A surface that mixes greasy side chains with charged ones sets a binder two chemical tasks: to cover the hydrophobic patches closely, and to leave each nearby charge either a partner or access to water. The helices and loops of our target, phosphomevalonate kinase from Microvirga, offer such a mixture, and the binder is a nanobody.

The target sequence, possibly just one domain of the enzyme: MTTFKIKSFADLEACFDEITEERLQDTARLLSSKGATDEEIRAEIAIQRQQFDRVKAEATGTARRGGESLQ

The starting nanobody: EVQLVESGGGLVQPGGSLRLSCAASGRTDSIFSMGWFRQAPGKGRELVASILTKNGDTYYPDSVEGRFTISRDNAKRMVYLQMNSLRAEDTAVYYCAAFALPPGGPMESYWGQGTQVTVSS

Backbone model:
């Protein structure tokens, strides 16, 4: 097993952003192949992006005012 | 439907070491990241170690860098946190978390129940 260190918090955030954008693109492509309209695709992407943002905040420990105290 | 169970917490003297374990069960194939978090009384939950399953990249905040090491079993069902040079300020409940991207589904997060670590003379 190879272990690497991400140099900064911004690097950690970027990793989650890459994963998010890759999945959203896959979702859009799949929906388009099934005949979804642009409006239907945009609506589903917006729902999924909101969920991804919530999970990213959990994964990076960035709770500003939502549920956890901050310094 | 991922279940996480932490173990290995306890009472230890300053300067000591502990190894926390996190056993994952259920649908673990879609987990892309796991992490350890901690929460001291009266404080927010903070990230102390993160690992990506794809390439094994890790992240540590400055407060634990050089003292804590996250690692994953080759079978990908266990994650560990090796904690060395423990200090009183490391006292907290430690949580294992997993972040998953199931096929066709939204991103999901899973959390264990927590294990208490107390660093005291």

Nothing here is measured: the structures are computed, and each change in binding reflects how a prediction model rates the interface. Numbering runs sequentially along each chain rather than following an antibody scheme.

At the outset, the nanobody's CDR1 rests on target F16 and I19, while CDR2 covers the stretch from target I6 to C15. CDR3 reaches target R23 and the helix running from Q51 to T60, which the framework also touches. Each design changes the running best, initially this nanobody, and is compared with it.

## Design 1: G105D

We begin in CDR3 with G105D, replacing a glycine whose backbone hydrogen bonds to target R23. Predicted binding is essentially unchanged, so the running best stands. D105 keeps the bond but forms no salt bridge with the arginine, which suggests that the main chain does the work here.

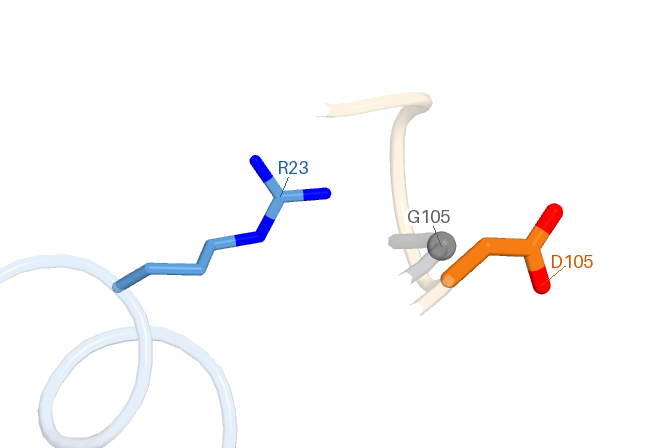
G105D beside target R23, with the old side chain in gray, the new one in orange and target residues in blue. The close-ups each come from a single predicted structure, whose polar contacts are dashed; the discussion ignores those that don't recur across predictions.

## Design 2: G56N and G104P

Now two glycines change together. G56N alters a CDR2 position with no regular target contact, and G104P alters a CDR3 position that grazes target R23. The pair is predicted to diminish binding and is dropped. The model cannot place this nanobody reliably. Either substitution could restrict a loop shape that glycine allows, but we cannot separate their effects.

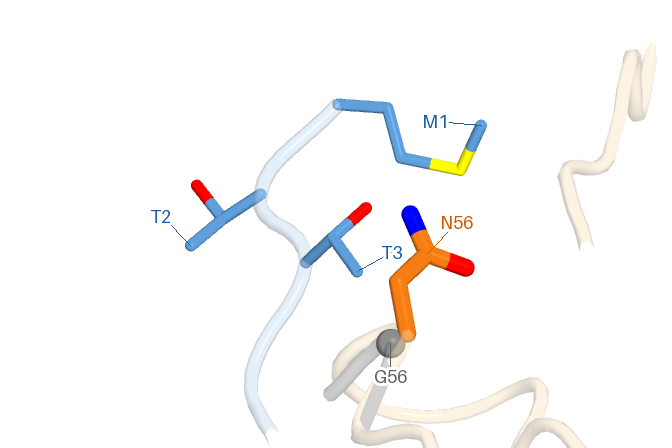
G56N near target M1, T2 and T3, with the variant laid onto the earlier pose.

## Design 3: L101R

In CDR3, L101 lies against target R23 and F52, and its backbone hydrogen bonds to R23. With L101R, the calculation shows no real preference, and we keep the leucine. The nanobody does adopt a different pose, in which R101 forms a salt bridge with target E22 but sits near the like charge of R23. Attraction and repulsion may roughly cancel.

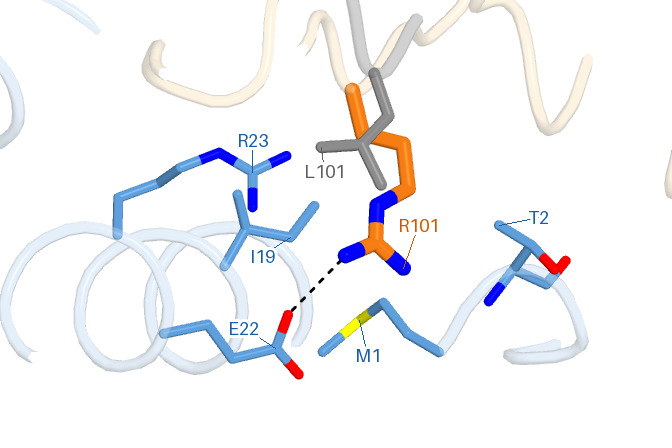
L101R with target I19, E22 and R23, the old binder laid onto the new pose.

## Design 4: L52G

L52G removes the CDR2 side chain that rests on target C15. This design is predicted to bind far more weakly and is discarded. No dependable pose emerges. Glycine gives up a hydrophobic contact and loosens the backbone, and either might unsettle the loop.

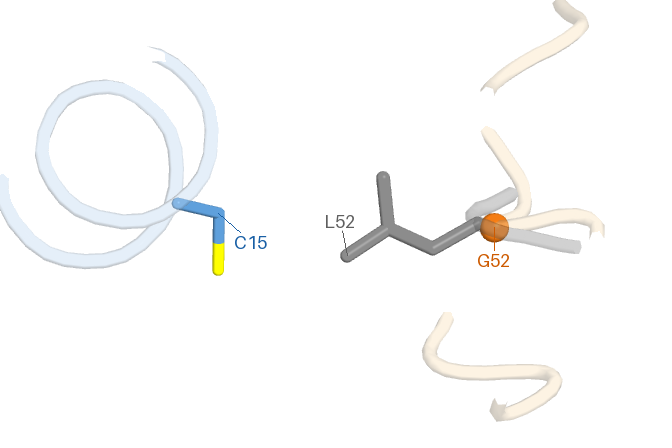
L52G near target C15, with the variant laid onto the earlier pose.

## Design 5: S109N

S109, toward the end of CDR3, hydrogen bonds to target E58, and S109N puts a larger polar group there. The result is a predicted loss, so serine stays. Yet N109 still bonds to E58, and binder D57 gains a hydrogen bond to the backbone of target F4. The contacts do not explain the loss; perhaps the smaller serine simply fits better.

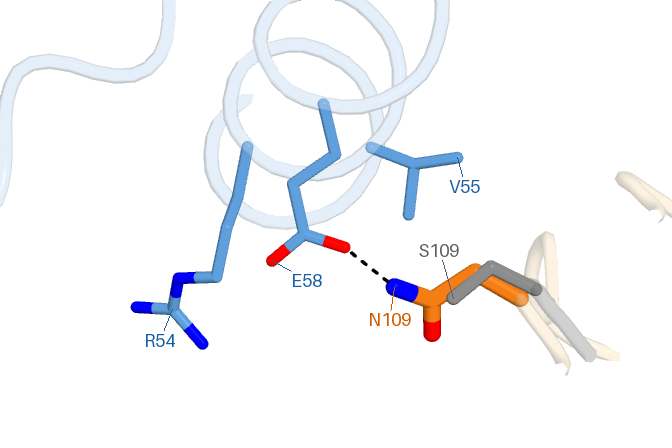
S109N with target R54, V55 and E58.

## Design 6: G56I and F99S

G56I adds a branched side chain where CDR2 makes no lasting contact, while F99S removes a CDR3 ring lying on target V55, E58 and A59. The combination is strongly disfavored by the calculation and goes no further. Its placement on the target is uncertain. Losing the ring's broad contact is a plausible cause, though the isoleucine may contribute.

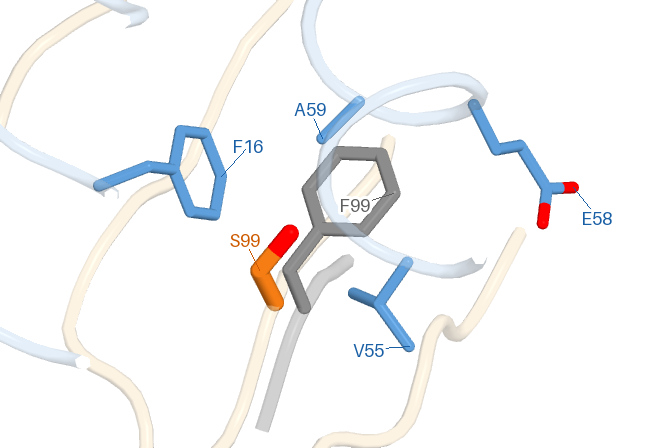
F99S with target F16, V55, E58 and A59.

## Design 7: Y59D

Y59 of CDR2 spreads across target I6, S8, F9 and L12. Y59D gives a poorer predicted binder, and we keep the tyrosine. The model settles on no convincing arrangement, possibly because a carboxylate is costly to strip of water beside such a hydrophobic patch.

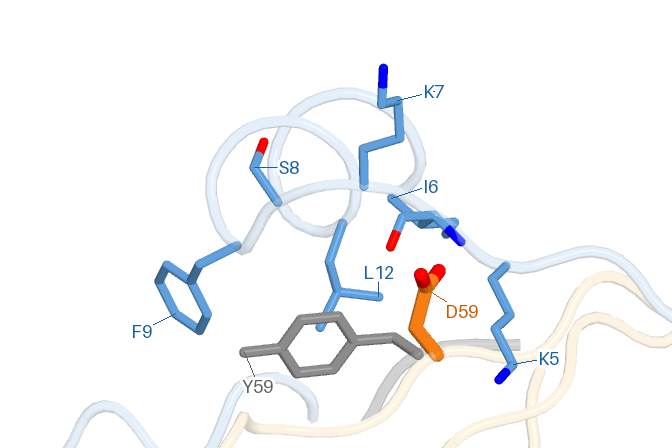
Y59D near target I6, S8, F9 and L12, with the variant laid onto the earlier pose.

## Design 8: L52S

We return to the CDR2 leucine on target C15 with L52S. This is predicted to diminish binding and is set aside. As with glycine, the pose is unreliable. Since serine does not free the backbone as glycine does, the missing hydrophobic bulk looks like the common cause.

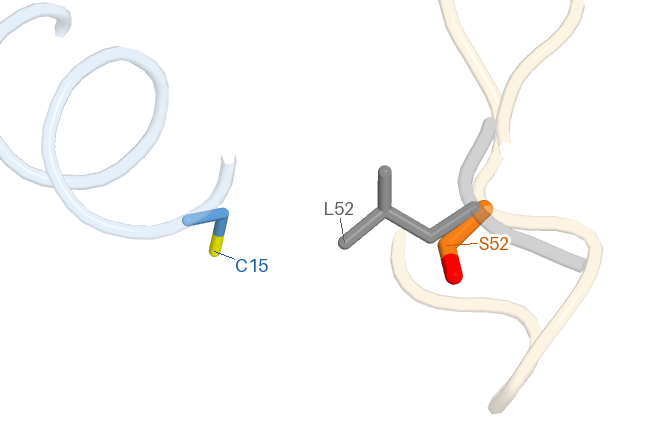
L52S near target C15, with the variant laid onto the earlier pose.

## Design 9: F32I

In CDR1, F32 contacts target F16 and I19, and F32I exchanges its ring for a branched aliphatic group. The design is predicted to bind far more tightly and becomes the running best. I32 touches only I19, so the gain comes with less contact at this position. The ring may have crowded the interface, and a smaller residue may let the neighboring loops settle.

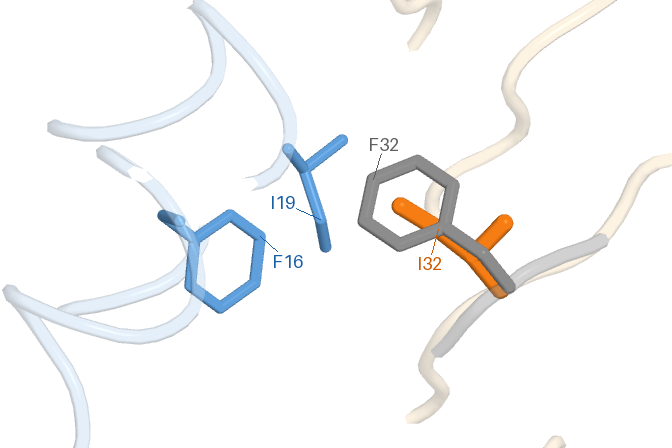
F32I with target F16 and I19.

## Design 10: P102W

With I32 in place, P102W changes a CDR3 proline whose backbone hydrogen bonds to target R23. We see a large predicted loss, and proline stays. W102 retains the bond, but other contacts shift. Binder I32 and S33 meet target F16, binder D57 trades its salt bridge with target K5 for a hydrogen bond to the F4 backbone, and binder M107 loses its backbone bond to target Q51. The bulky indole may disturb how the loops sit.

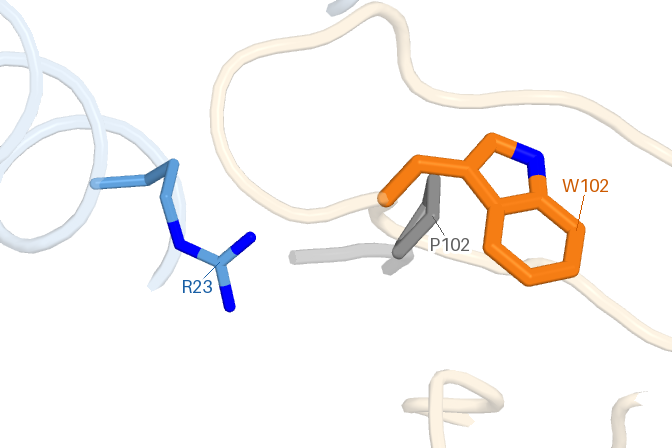
P102W beside target R23.

## Design 11: E108S

E108 in CDR3 only brushes target V55. E108S is nevertheless predicted to bind more weakly and is not kept. Serine brushes V55 too, and the differences lie elsewhere. Binder S33 and L52 reach target F16, and binder K54 pairs with target E22. Meanwhile the binder's F37, D57 and P102 lose their links to target E58, K5 and R23, respectively. The glutamate may help position the nanobody indirectly.

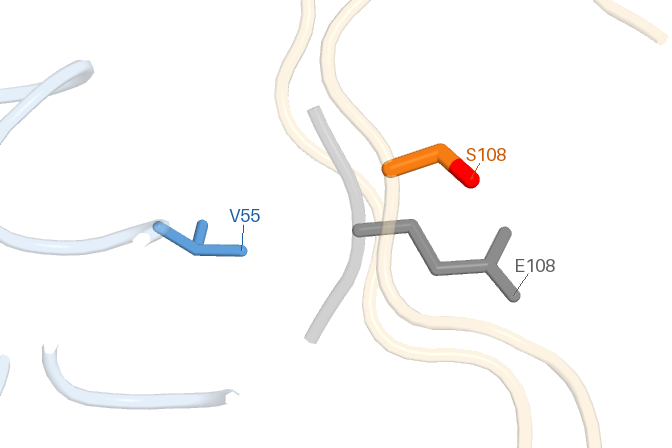
E108S beside target V55.

## Design 12: Y59A and P102I

Y59A trims the CDR2 ring covering target I6, S8, F9 and L12, and P102I replaces the CDR3 proline bonded to target R23. Predicted binding holds about level, leaving the running best in place. A59 still touches S8 and F9, while I102 has no persistent contact. Binder L47 gains target F9, and binder I32 and S33 gain target F16. Binder F37 leaves target E58 and A59, and the salt bridge from binder D57 to target K5 disappears. Repacking may offset the losses, and evidently neither original residue is indispensable in this combination.

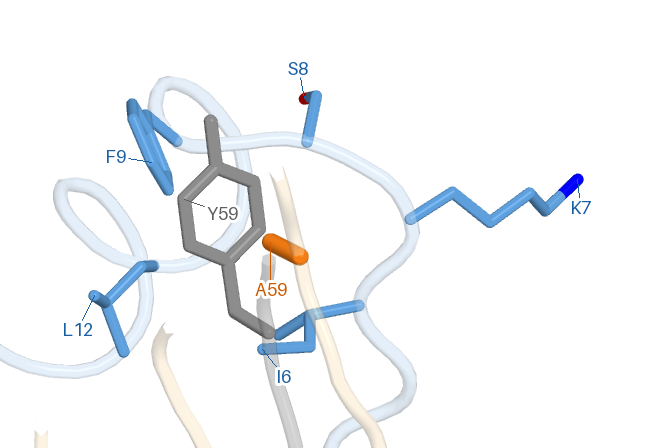
Y59A with target I6, S8, F9 and L12.

## Design 13: D57F

D57 in CDR2 lies against target K5 and I6, forming a salt bridge with the lysine. D57F is disfavored by the calculation, so aspartate remains. F57 contacts target F4 and I6, binder T58 makes a backbone hydrogen bond with F4, and binder S33 and L52 reach target F16. However, binder M107 loses both F16 and its bond to target Q51. The new contacts apparently fail to repay these losses and that of the salt bridge.

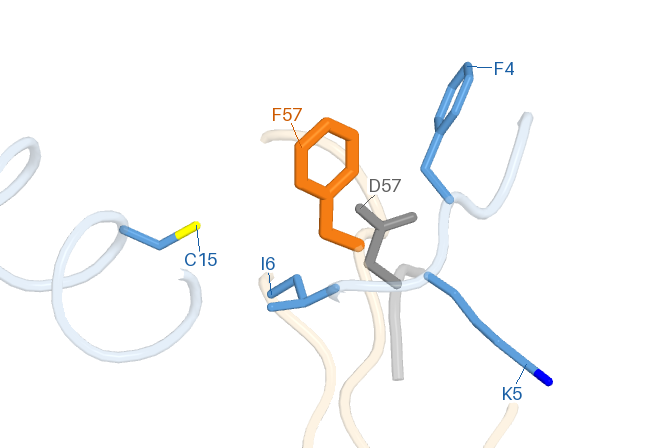
D57F with target F4, K5, I6 and C15.

## Design 14: G56D

Next door, G56D replaces the CDR2 glycine that has no stable target contact. This substitution is predicted to boost binding, and it joins I32 in the running best. D56 makes no stable contact either, so the contacts offer no explanation; an effect on loop shape or overall charge is possible. Glycine is clearly not required here, which cautions against blaming this position for the earlier paired losses.

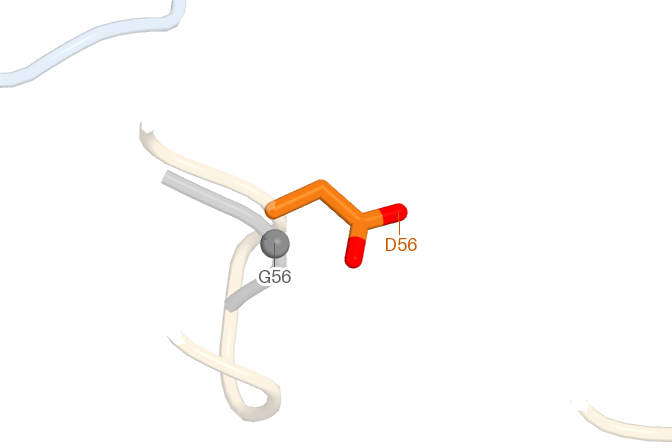
G56D, with no target residue close enough to be drawn.

## Design 15: G105P and S109D

Both substitutions lie in CDR3: G105P where the backbone bonds to target R23, and S109D where serine bonds to target E58. Together they make a much poorer predicted binder, which we leave behind. The pose is too uncertain to read. Proline could distort the loop, and aspartate could repel E58, but neither is tested alone.

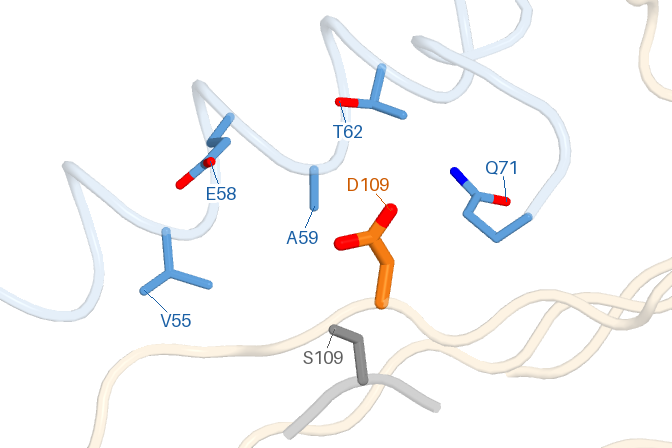
S109D with target V55, E58 and A59.

## Design 16: L52E

In the running best, L52 of CDR2 touches target I6 as well as C15. L52E is predicted to diminish binding sharply and is dropped, with no trustworthy pose. Glutamate restores bulk but brings a charge to a nonpolar contact. Taken with glycine and serine, it suggests that this position needs hydrophobic character.

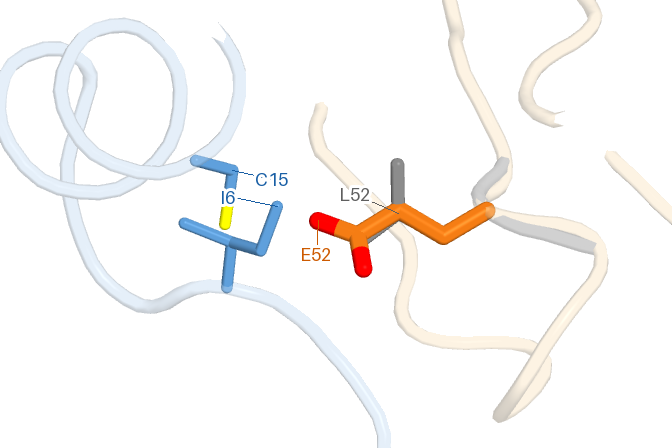
L52E near target I6 and C15, with the variant laid onto the earlier pose.

## Design 17: F99L

F99 in CDR3 now rests on target E58 and A59, and F99L makes it smaller while keeping it hydrophobic. The predicted loss is large, so phenylalanine stays. The model finds no secure placement. Together with the earlier serine design, this suggests that the ring's size and flat shape matter, perhaps also in supporting CDR3.

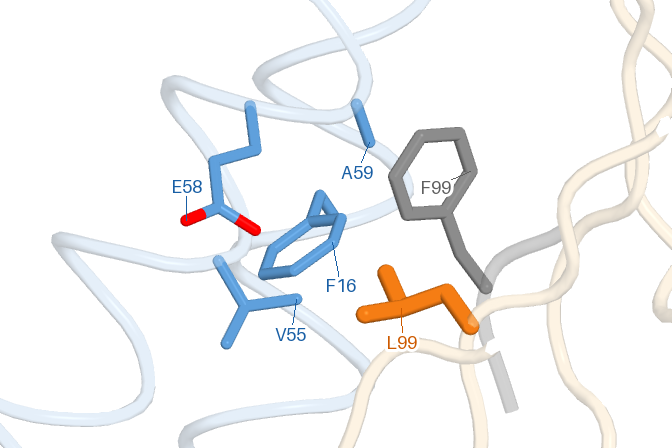
F99L with target F16, V55, E58 and A59.

## Design 18: I32Q and G104R

I32Q changes the CDR1 residue on target I19, and G104R changes the CDR3 glycine that skims target R23 and Q48. The pair yields a predicted gain and becomes the running best, with D56 retained. Q32 still contacts I19. R104 reaches target L30, although its charge lies near target K34. The arginine's long hydrocarbon stem may add useful packing, but we cannot assign the gain to either substitution.

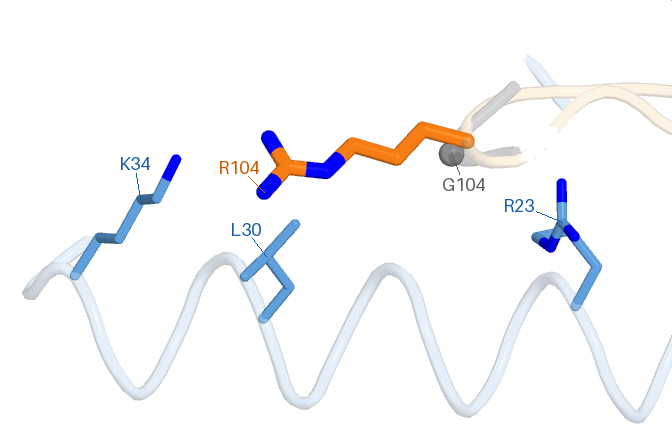
G104R with target R23, L30 and K34.

## Design 19: K54T

K54 in CDR2 makes only glancing contact with target T2. K54T is predicted to bind much more weakly and is not adopted. The nanobody takes another pose, with T54 holding no consistent contact. So slight a lost contact hardly explains the result; the lysine may instead help organize CDR2.

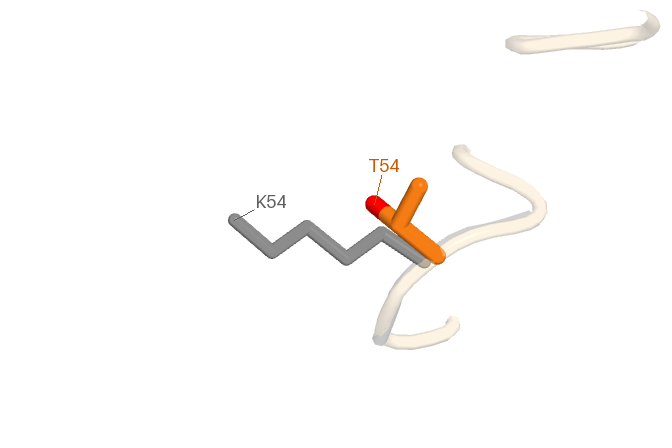
K54T, with the old binder laid onto the new pose and no target residue close enough to be drawn.

## What this target asks of a binder

The best design overall is design 18, carrying F32Q, G56D and G104R relative to the start. It is a far better predicted binder than the original, and its interface is modelled with confidence.

Its sequence: EVQLVESGGGLVQPGGSLRLSCAASGRTDSIQSMGWFRQAPGKGRELVASILTKNDDTYYPDSVEGRFTISRDNAKRMVYLQMNSLRAEDTAVYYCAAFALPPRGPMESYWGQGTQVTVSS

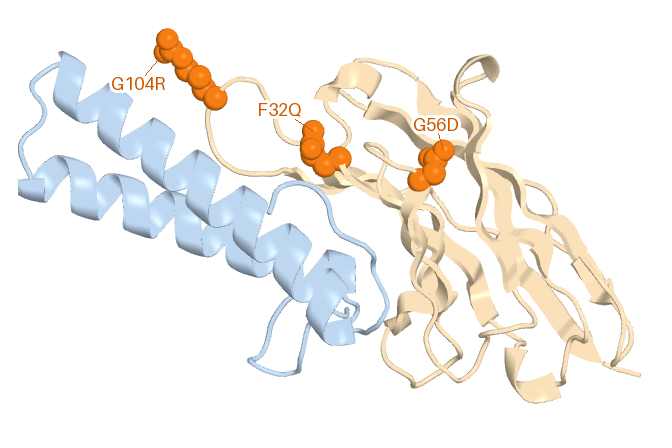
The final complex, with the target in pale blue, the binder in pale orange and side chains that differ from the start as orange spheres.

The predictions favor hydrophobic coverage with the right shapes. On the binder, that means an aromatic F99 against target V55, E58 and A59, a nonpolar L52 by target I6, and something less bulky than phenylalanine at position 32 beside target I19. Binder Y59 covers the target's patch from I6 to L12, where alanine is tolerated in one pairing but aspartate is disfavored. Binder L101 and M107 cover target I19 and F52, although M107 is never varied.

Around this core, the modelled CDR3 backbone holds target R23 through positions 102, 103 and 105. The predictions prefer the small hydroxyl of binder S109 at target E58, and the acidic binder D57 beside target K5. They also favor D56, and R104 in company with Q32.

What they discourage is shrinking binder F99, putting charge at binder positions 52 or 59, and adding a bulky ring at 57 or 102. They also favor keeping binder K54 and E108, since a residue that scarcely meets the target can still matter to predicted binding.